# Tuning a minibinder, swap by swap

Our target is methylphosphotriester-DNA--protein-cysteine S-methyltransferase from Oscillospiraceae.

Target sequence: MTDRQRWQAVLDNDRRYDGAFFYGVASTGIFCRPSCPSRPPRRDRVRFFPTADAALAAGFRPCKRCRPDLTDFSPGQEVAAEAMALLHRHFRDQADLSAALNGLGLSRRRLADLFQAAYGTTLHGCLGTLRVTEACRLLRETDQPVAQIAGEAGFDSLSAFYRAFRSGTGQSPLAYRRSAHSAPDKSSGPC

Starting binder: MSREERILEMFDAKMESMFKMYQSMVRDVMENGGSEESMERVKEMEEMIEDFEEAKEEFEEMIEQ

Here is the predicted structure of the unmutated complex.
Amino acid sequence: MTDRQRWQAVLDNDRRYDGAFFYGVASTGIFCRPSCPSRPPRRDRVRFFPTADAALAAGFRPCKRCRPDLTDFSPGQEVAAEAMALLHRHFRDQADLSAALNGLGLSRRRLADLFQAAYGTTLHGCLGTLRVTEACRLLRETDQPVAQIAGEAGFDSLSAFYRAFRSGTGQSPLAYRRSAHSAPDKSSGPC
Amino acid sequence: MSREERILEMFDAKMESMFKMYQSMVRDVMENGGSEESMERVKEMEEMIEDFEEAKEEFEEMIEQ
């Protein structure tokens, strides 16, 4: 490979070249694999190495984010797992979720690509599922007005909520609540 | 735009108006403490929204046949 080809692989975050080379950033003293999710450094600060050991011998330390010192590590999957954890923690508040996802340091397009590759579903699709699932729980467990449940589940409009809820459950929220309250489960049916 | 699409837009506009009124009613109850009467009006509005949504669904089914 030429250094031009190596640099293009870094710019593309191309995991096909993981293990083929490593790059060190002189200003930070850190070395990375080509698929590192961090923004690429300036080209004039980059040194290429054929092995992680060569980078270590040159005084570089491994990036904590892409762990180029590990052979079975997939930084794209680790970032996707971080995004999934953030969805579970913050799905109820769009502003908190947006800030948390921005804190990953990736463009939204890049994050969406990594998430799709790791989970087989979109980030938005997963978010919608989390929100509808929480709304279902609240409809079963409380007598709160439907509008309050929509807000607590993270929806910013009732219009979006009613569409997402019907798409996800096949029912309106009030129909779902009535059916959940009137249908005994097996553990409570004989009582 | 077709006649059917215009009717669906009218359903959506009315639904949006009903949603705004409903959200305001719920906000007032949650912020200011609900009376029995105000909670009953909230439930009535929920029923009206469901009835209107069902009417829209029936219309959509009719035009798909």

Every structure and binding effect here is a model's prediction, presumably a sensible guess, but never measured.

## Round 1

We begin with V42->I in the binder's second helix, and predicted affinity rises. Both side chains rest against target P145, but isoleucine's extra carbon probably covers the proline ring better. Elsewhere, binder E50 gains a hydrogen bond to target S172, while binder M30 eases off target Q148. This design becomes our incumbent, the one we build on.

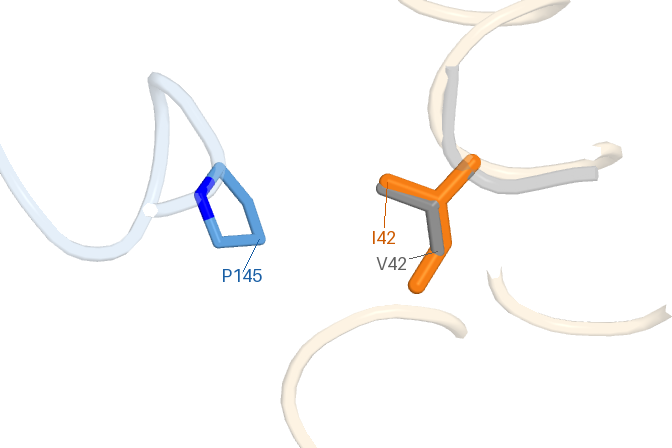
V42->I beside target P145, with the old side chain gray, the new one orange and the target blue. These views use one predicted model apiece and draw its polar contacts as dashes; the description keeps to bonds found in a majority of the models.

## Round 2

With Y22->S in the first helix, computed binding goes down sharply. The tyrosine hydrogen-bonds to the target backbone at V146 and A147 and lies against A147 and L158. Serine, apparently too short for that job, only grazes A147. The binder shifts, and its F19 loses target S159 and Y162.

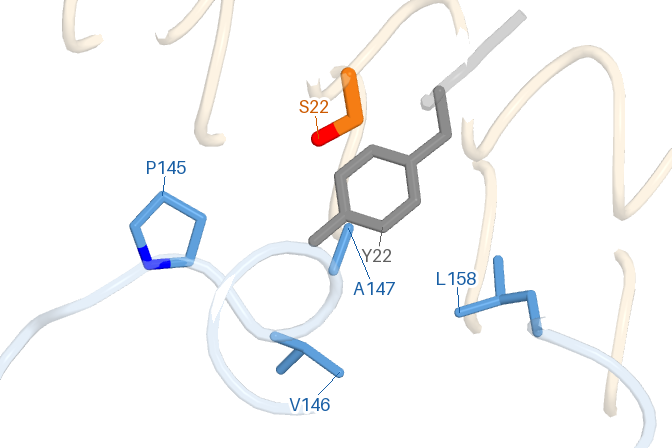
Y22->S with target P145, V146, A147 and L158.

## Round 3

Y22->K + Q23->M + E57->Q comes out far behind in the prediction, with no reliable placement on the target. It removes the tyrosine ring, alters a contact with target L158 and neutralizes a partner of target R166. We cannot separate those costs.

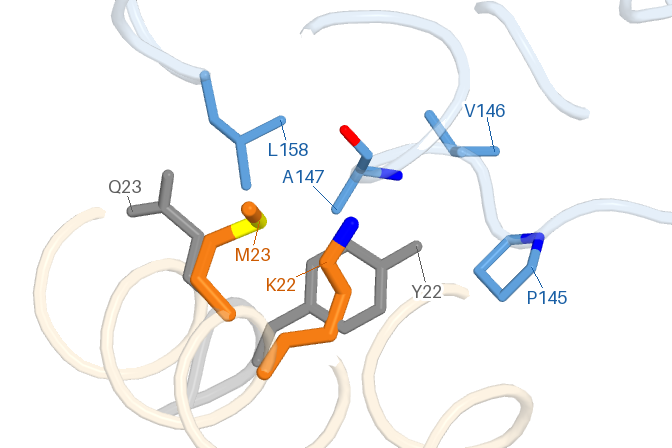
Y22->K + Q23->M laid onto the incumbent's pose, with target P145, V146, A147 and L158.

## Round 4

Take Q23->M alone: it underperforms in silico. Methionine leans on target L158 as glutamine does, and binder E16 and M30 even gain contacts with target S159 and Q148, respectively. The contacts don't explain this loss.

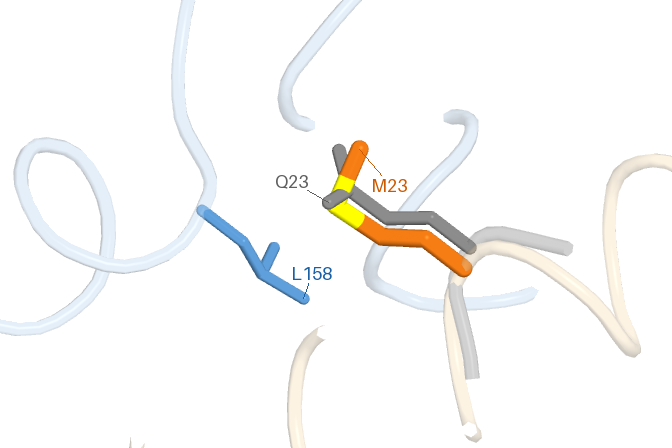
Q23->M beside target L158.

## Round 5

Next is M39->L in the second helix, and predicted affinity falls. Methionine just brushes target P145, whereas leucine makes no lasting contact. Perhaps this position needs a long, flexible side chain to reach the target.

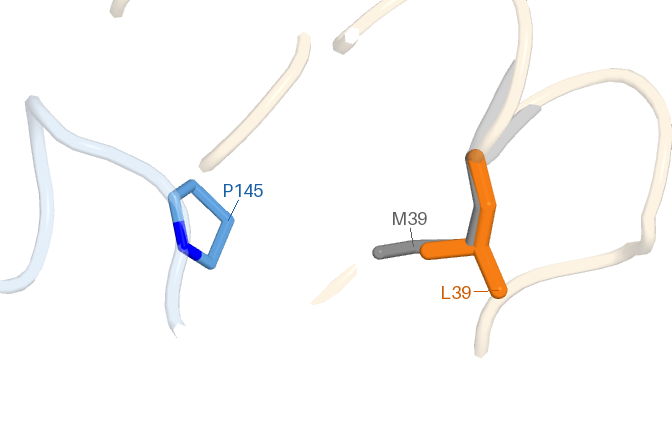
M39->L with target P145.

## Round 6

With E9->Q + F19->V + E58->Q, the modelled interface deteriorates badly, leaving no dependable binding geometry. Neither glutamate steadily touches the target, but the phenylalanine nestles against its L158, S159 and Y162. That makes the lost ring our main suspect, though this round cannot prove it.

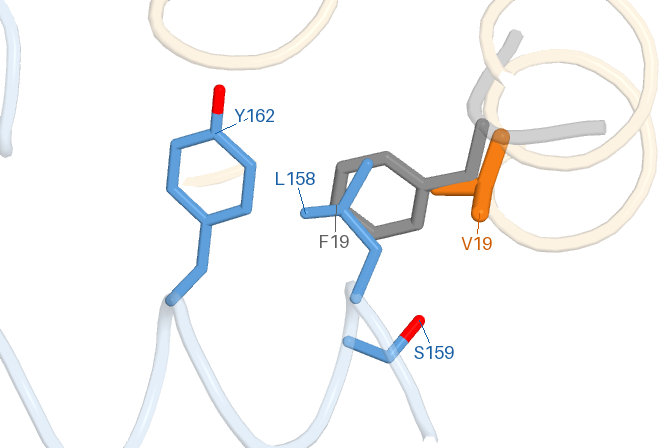
F19->V with target L158, S159 and Y162.

## Round 7

What about E53->D? Computed binding holds about level. The shorter acid keeps the salt bridge to target R166, so this pairing seems to tolerate either length. We stay with the incumbent.

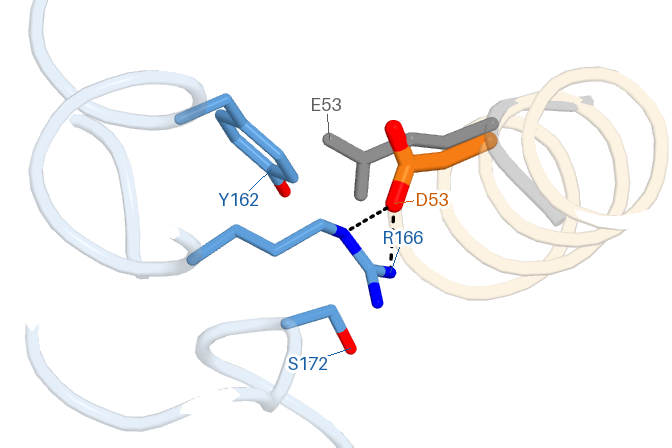
E53->D with target Y162, R166 and S172.

## Round 8

We try M39->I, and predicted affinity falls steeply. Like leucine, isoleucine gives up the light touch on target P145. Branching next to the backbone may also suit the helix less well, but the contacts alone don't account for so large a drop.

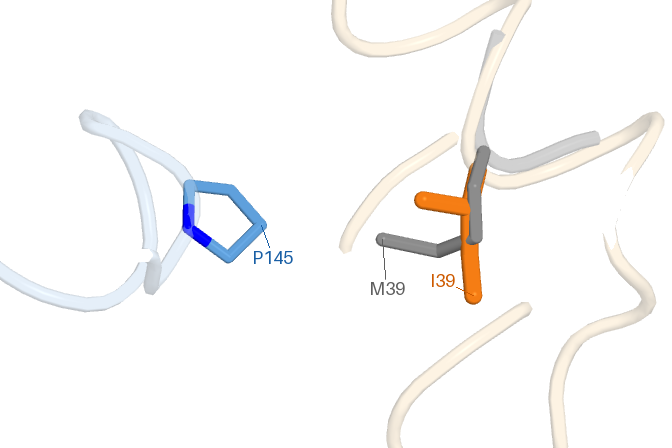
M39->I with target P145.

## Round 9

E46->L + E50->I + E53->Y underperforms severely in silico, and its position on the target becomes uncertain. In the incumbent, E46 hydrogen-bonds to the backbone of target V146, E50 engages target S172, L174 and R178, and E53 pairs with target R166. Stripping all three carboxylates probably dismantles that polar network, though no single swap can be blamed.

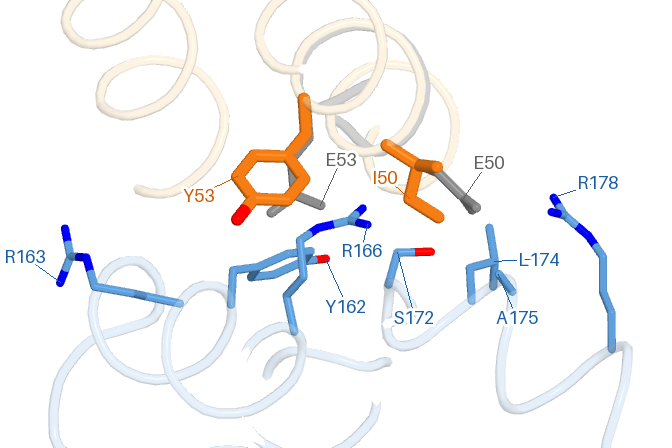
E50->I + E53->Y laid onto the incumbent's pose, with target residues including Y162, R166, S172, L174 and R178.

## Round 10

For M30->Q + E47->I + E50->K, computed binding goes far down. The binder sits differently, and none of the new residues keeps hold of the target. Binder M30 and E47 only skim the surface to begin with, so I suspect the charge reversal at 50, which would put lysine near the target's positive R178.

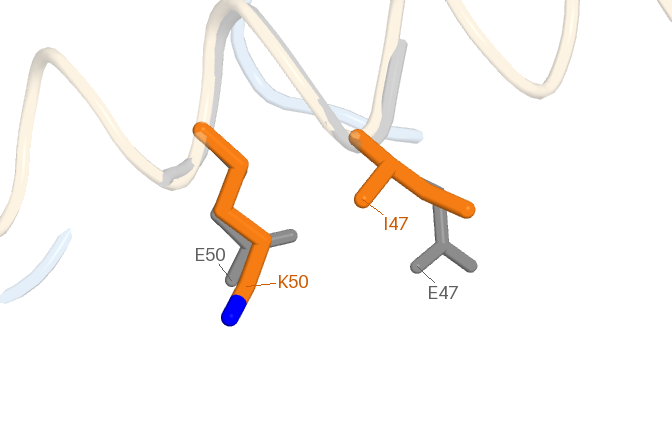
E47->I + E50->K with the old binder laid onto the new pose and no target residue near enough to draw.

## Round 11

Now E46->D: the modelled interface deteriorates drastically, and no convincing complex emerges. The charge is unchanged, but the side chain is one carbon shorter. The backbone of target V146 cannot swing to meet it as an arginine side chain might, so this hydrogen bond probably requires glutamate's reach.

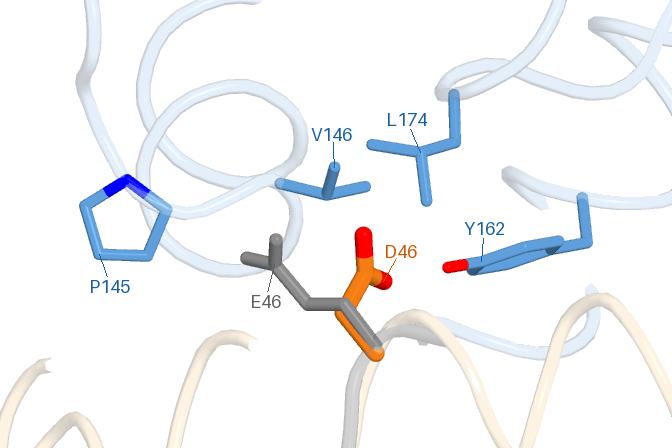
E46->D laid onto the incumbent's pose, with target P145, V146, Y162 and L174.

## Round 12

F19->V by itself comes out far behind in the prediction, again without a trustworthy placement. This one swap is therefore enough to reproduce the collapse in round 6. Valine presumably cannot span the patch of target L158, S159 and Y162 that the aromatic ring covers.

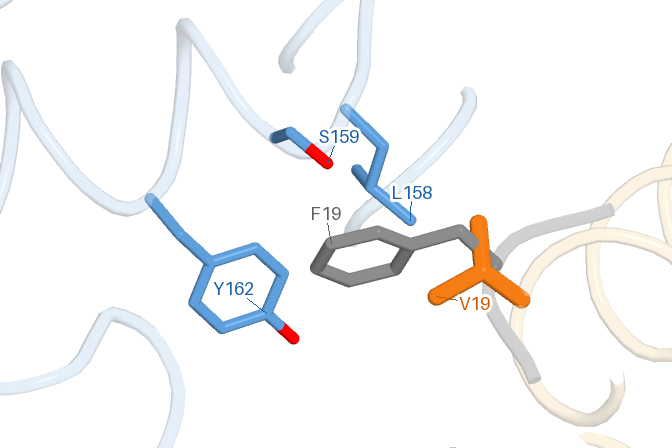
F19->V beside target L158, S159 and Y162.

## Round 13

With I42->Q, predicted affinity falls sharply, and the model cannot settle where the binder sits. Valine and isoleucine both offer target P145 a compact, nonpolar surface. A flexible polar amide is probably a poor partner for that hydrocarbon ring.

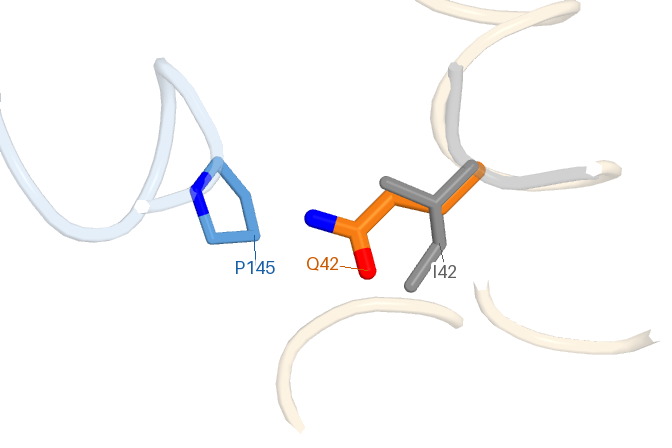
I42->Q laid onto the incumbent's pose, beside target P145.

## Round 14

Next, E53->L outperforms the incumbent in silico. It trades the salt bridge with target R166 for packing against target Y162. Binder E50 also loses its bridge to target R178 and gains a hydrogen bond to the backbone of target L174. Covering the aromatic ring may be worth more than the charge pair, especially as binder E57 still meets R166. We carry L53 forward.

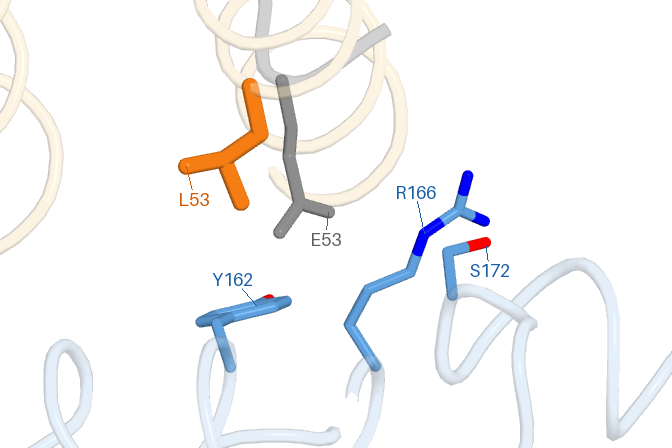
E53->L with target Y162, R166 and S172.

## Round 15

With Y22->S + Q23->I + G34->A, the modelled interface improves. Serine gives up the tyrosine's hydrogen bonds and only brushes target A147 and L158. Isoleucine takes over from glutamine against L158, while binder loop position 34 has no steady target contact before or after.

Why is serine tolerated now, unlike in round 2? Nonpolar packing by I23 might compensate, although methionine there does not help in round 4. The binder's A34 or inherited L53 could also matter. We cannot assign the credit, and all three swaps join the incumbent.

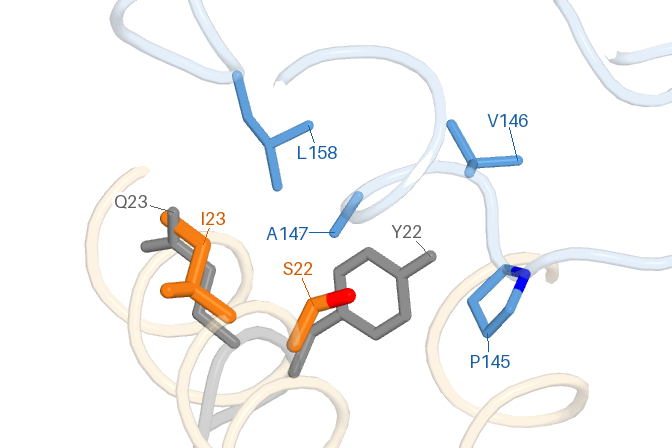
Y22->S + Q23->I with target P145, V146, A147 and L158.

## Round 16

M10->A + E58->Q + E60->M leaves predicted affinity essentially unchanged. None of these positions makes lasting contact with the target in either design, which fits the result. The incumbent stays as it is.

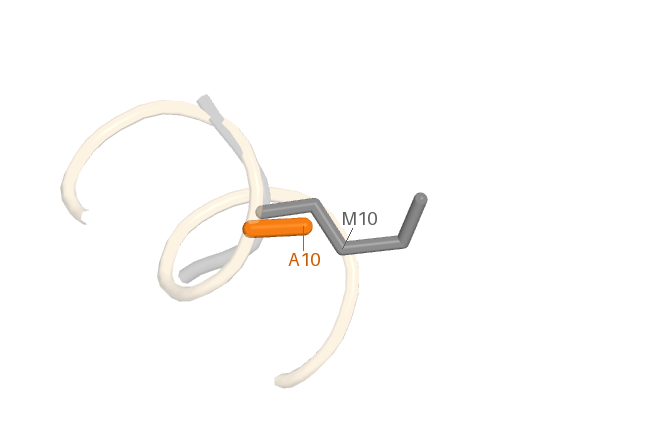
M10->A, with no target residue close enough to draw.

## Round 17

We try M15->R, and computed binding goes down steeply, with no well-defined complex. The methionine has no steady target contact, so lost packing on the target is not an evident cause. Repulsion from nearby target R163 is one possibility, and disturbing the binder's own fold is another.

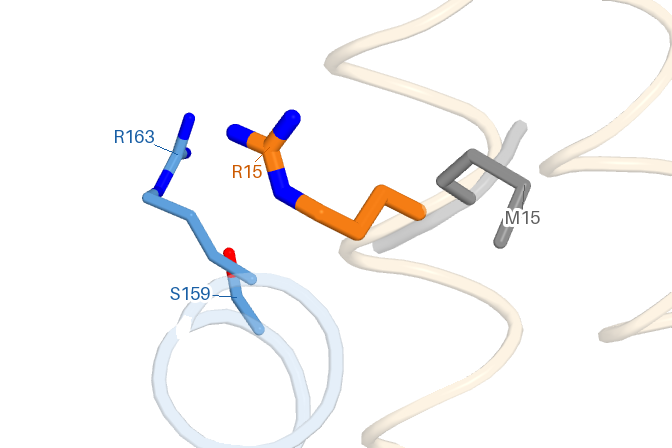
M15->R laid onto the incumbent's pose, with target S159 and R163.

## What this target wants

Our best design is the one from round 15. It carries Y22->S + Q23->I + G34->A + V42->I + E53->L and comes out far ahead of the start in the prediction, with a confidently modelled interface.

Final binder: MSREERILEMFDAKMESMFKMSISMVRDVMENGASEESMERIKEMEEMIEDFLEAKEEFEEMIEQ

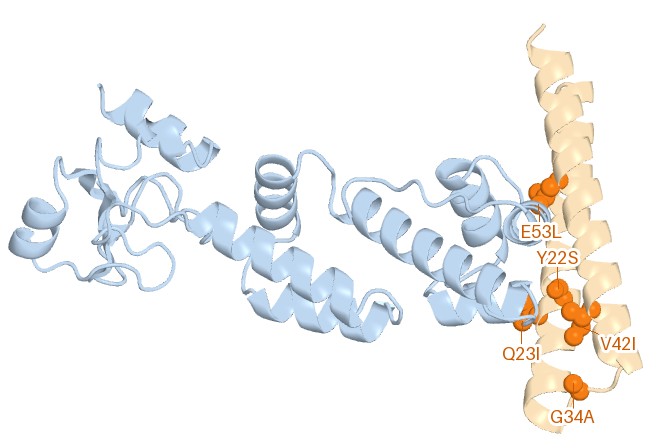
The final complex, with the target pale blue, the binder pale orange and side chains that differ from the start as orange spheres.

The predictions favor nonpolar cover over two target patches. Around target P145, A147 and Q148, the binder supplies V26, M30, M39 and I42, with methionine preferred at 39 and isoleucine at 42. Around target L158 and Y162, it supplies the large ring of F19 together with I23, I49 and L53, where leucine does better than an acid.

They also favor a few well-placed glutamates. Binder E46 reaches the backbone of target V146, E50 bonds to target S172 and the L174 backbone, and E57 pairs with target R166. Of these, only E46 is tested alone.

In these models, the things to avoid on the binder are shrinking F19, shortening E46, a polar residue at 42, branched replacements for M39, and positive charge at 15 or, less certainly, 50. Position 22 depends on context: losing its tyrosine is very costly in one design, yet compatible with the best predicted binder.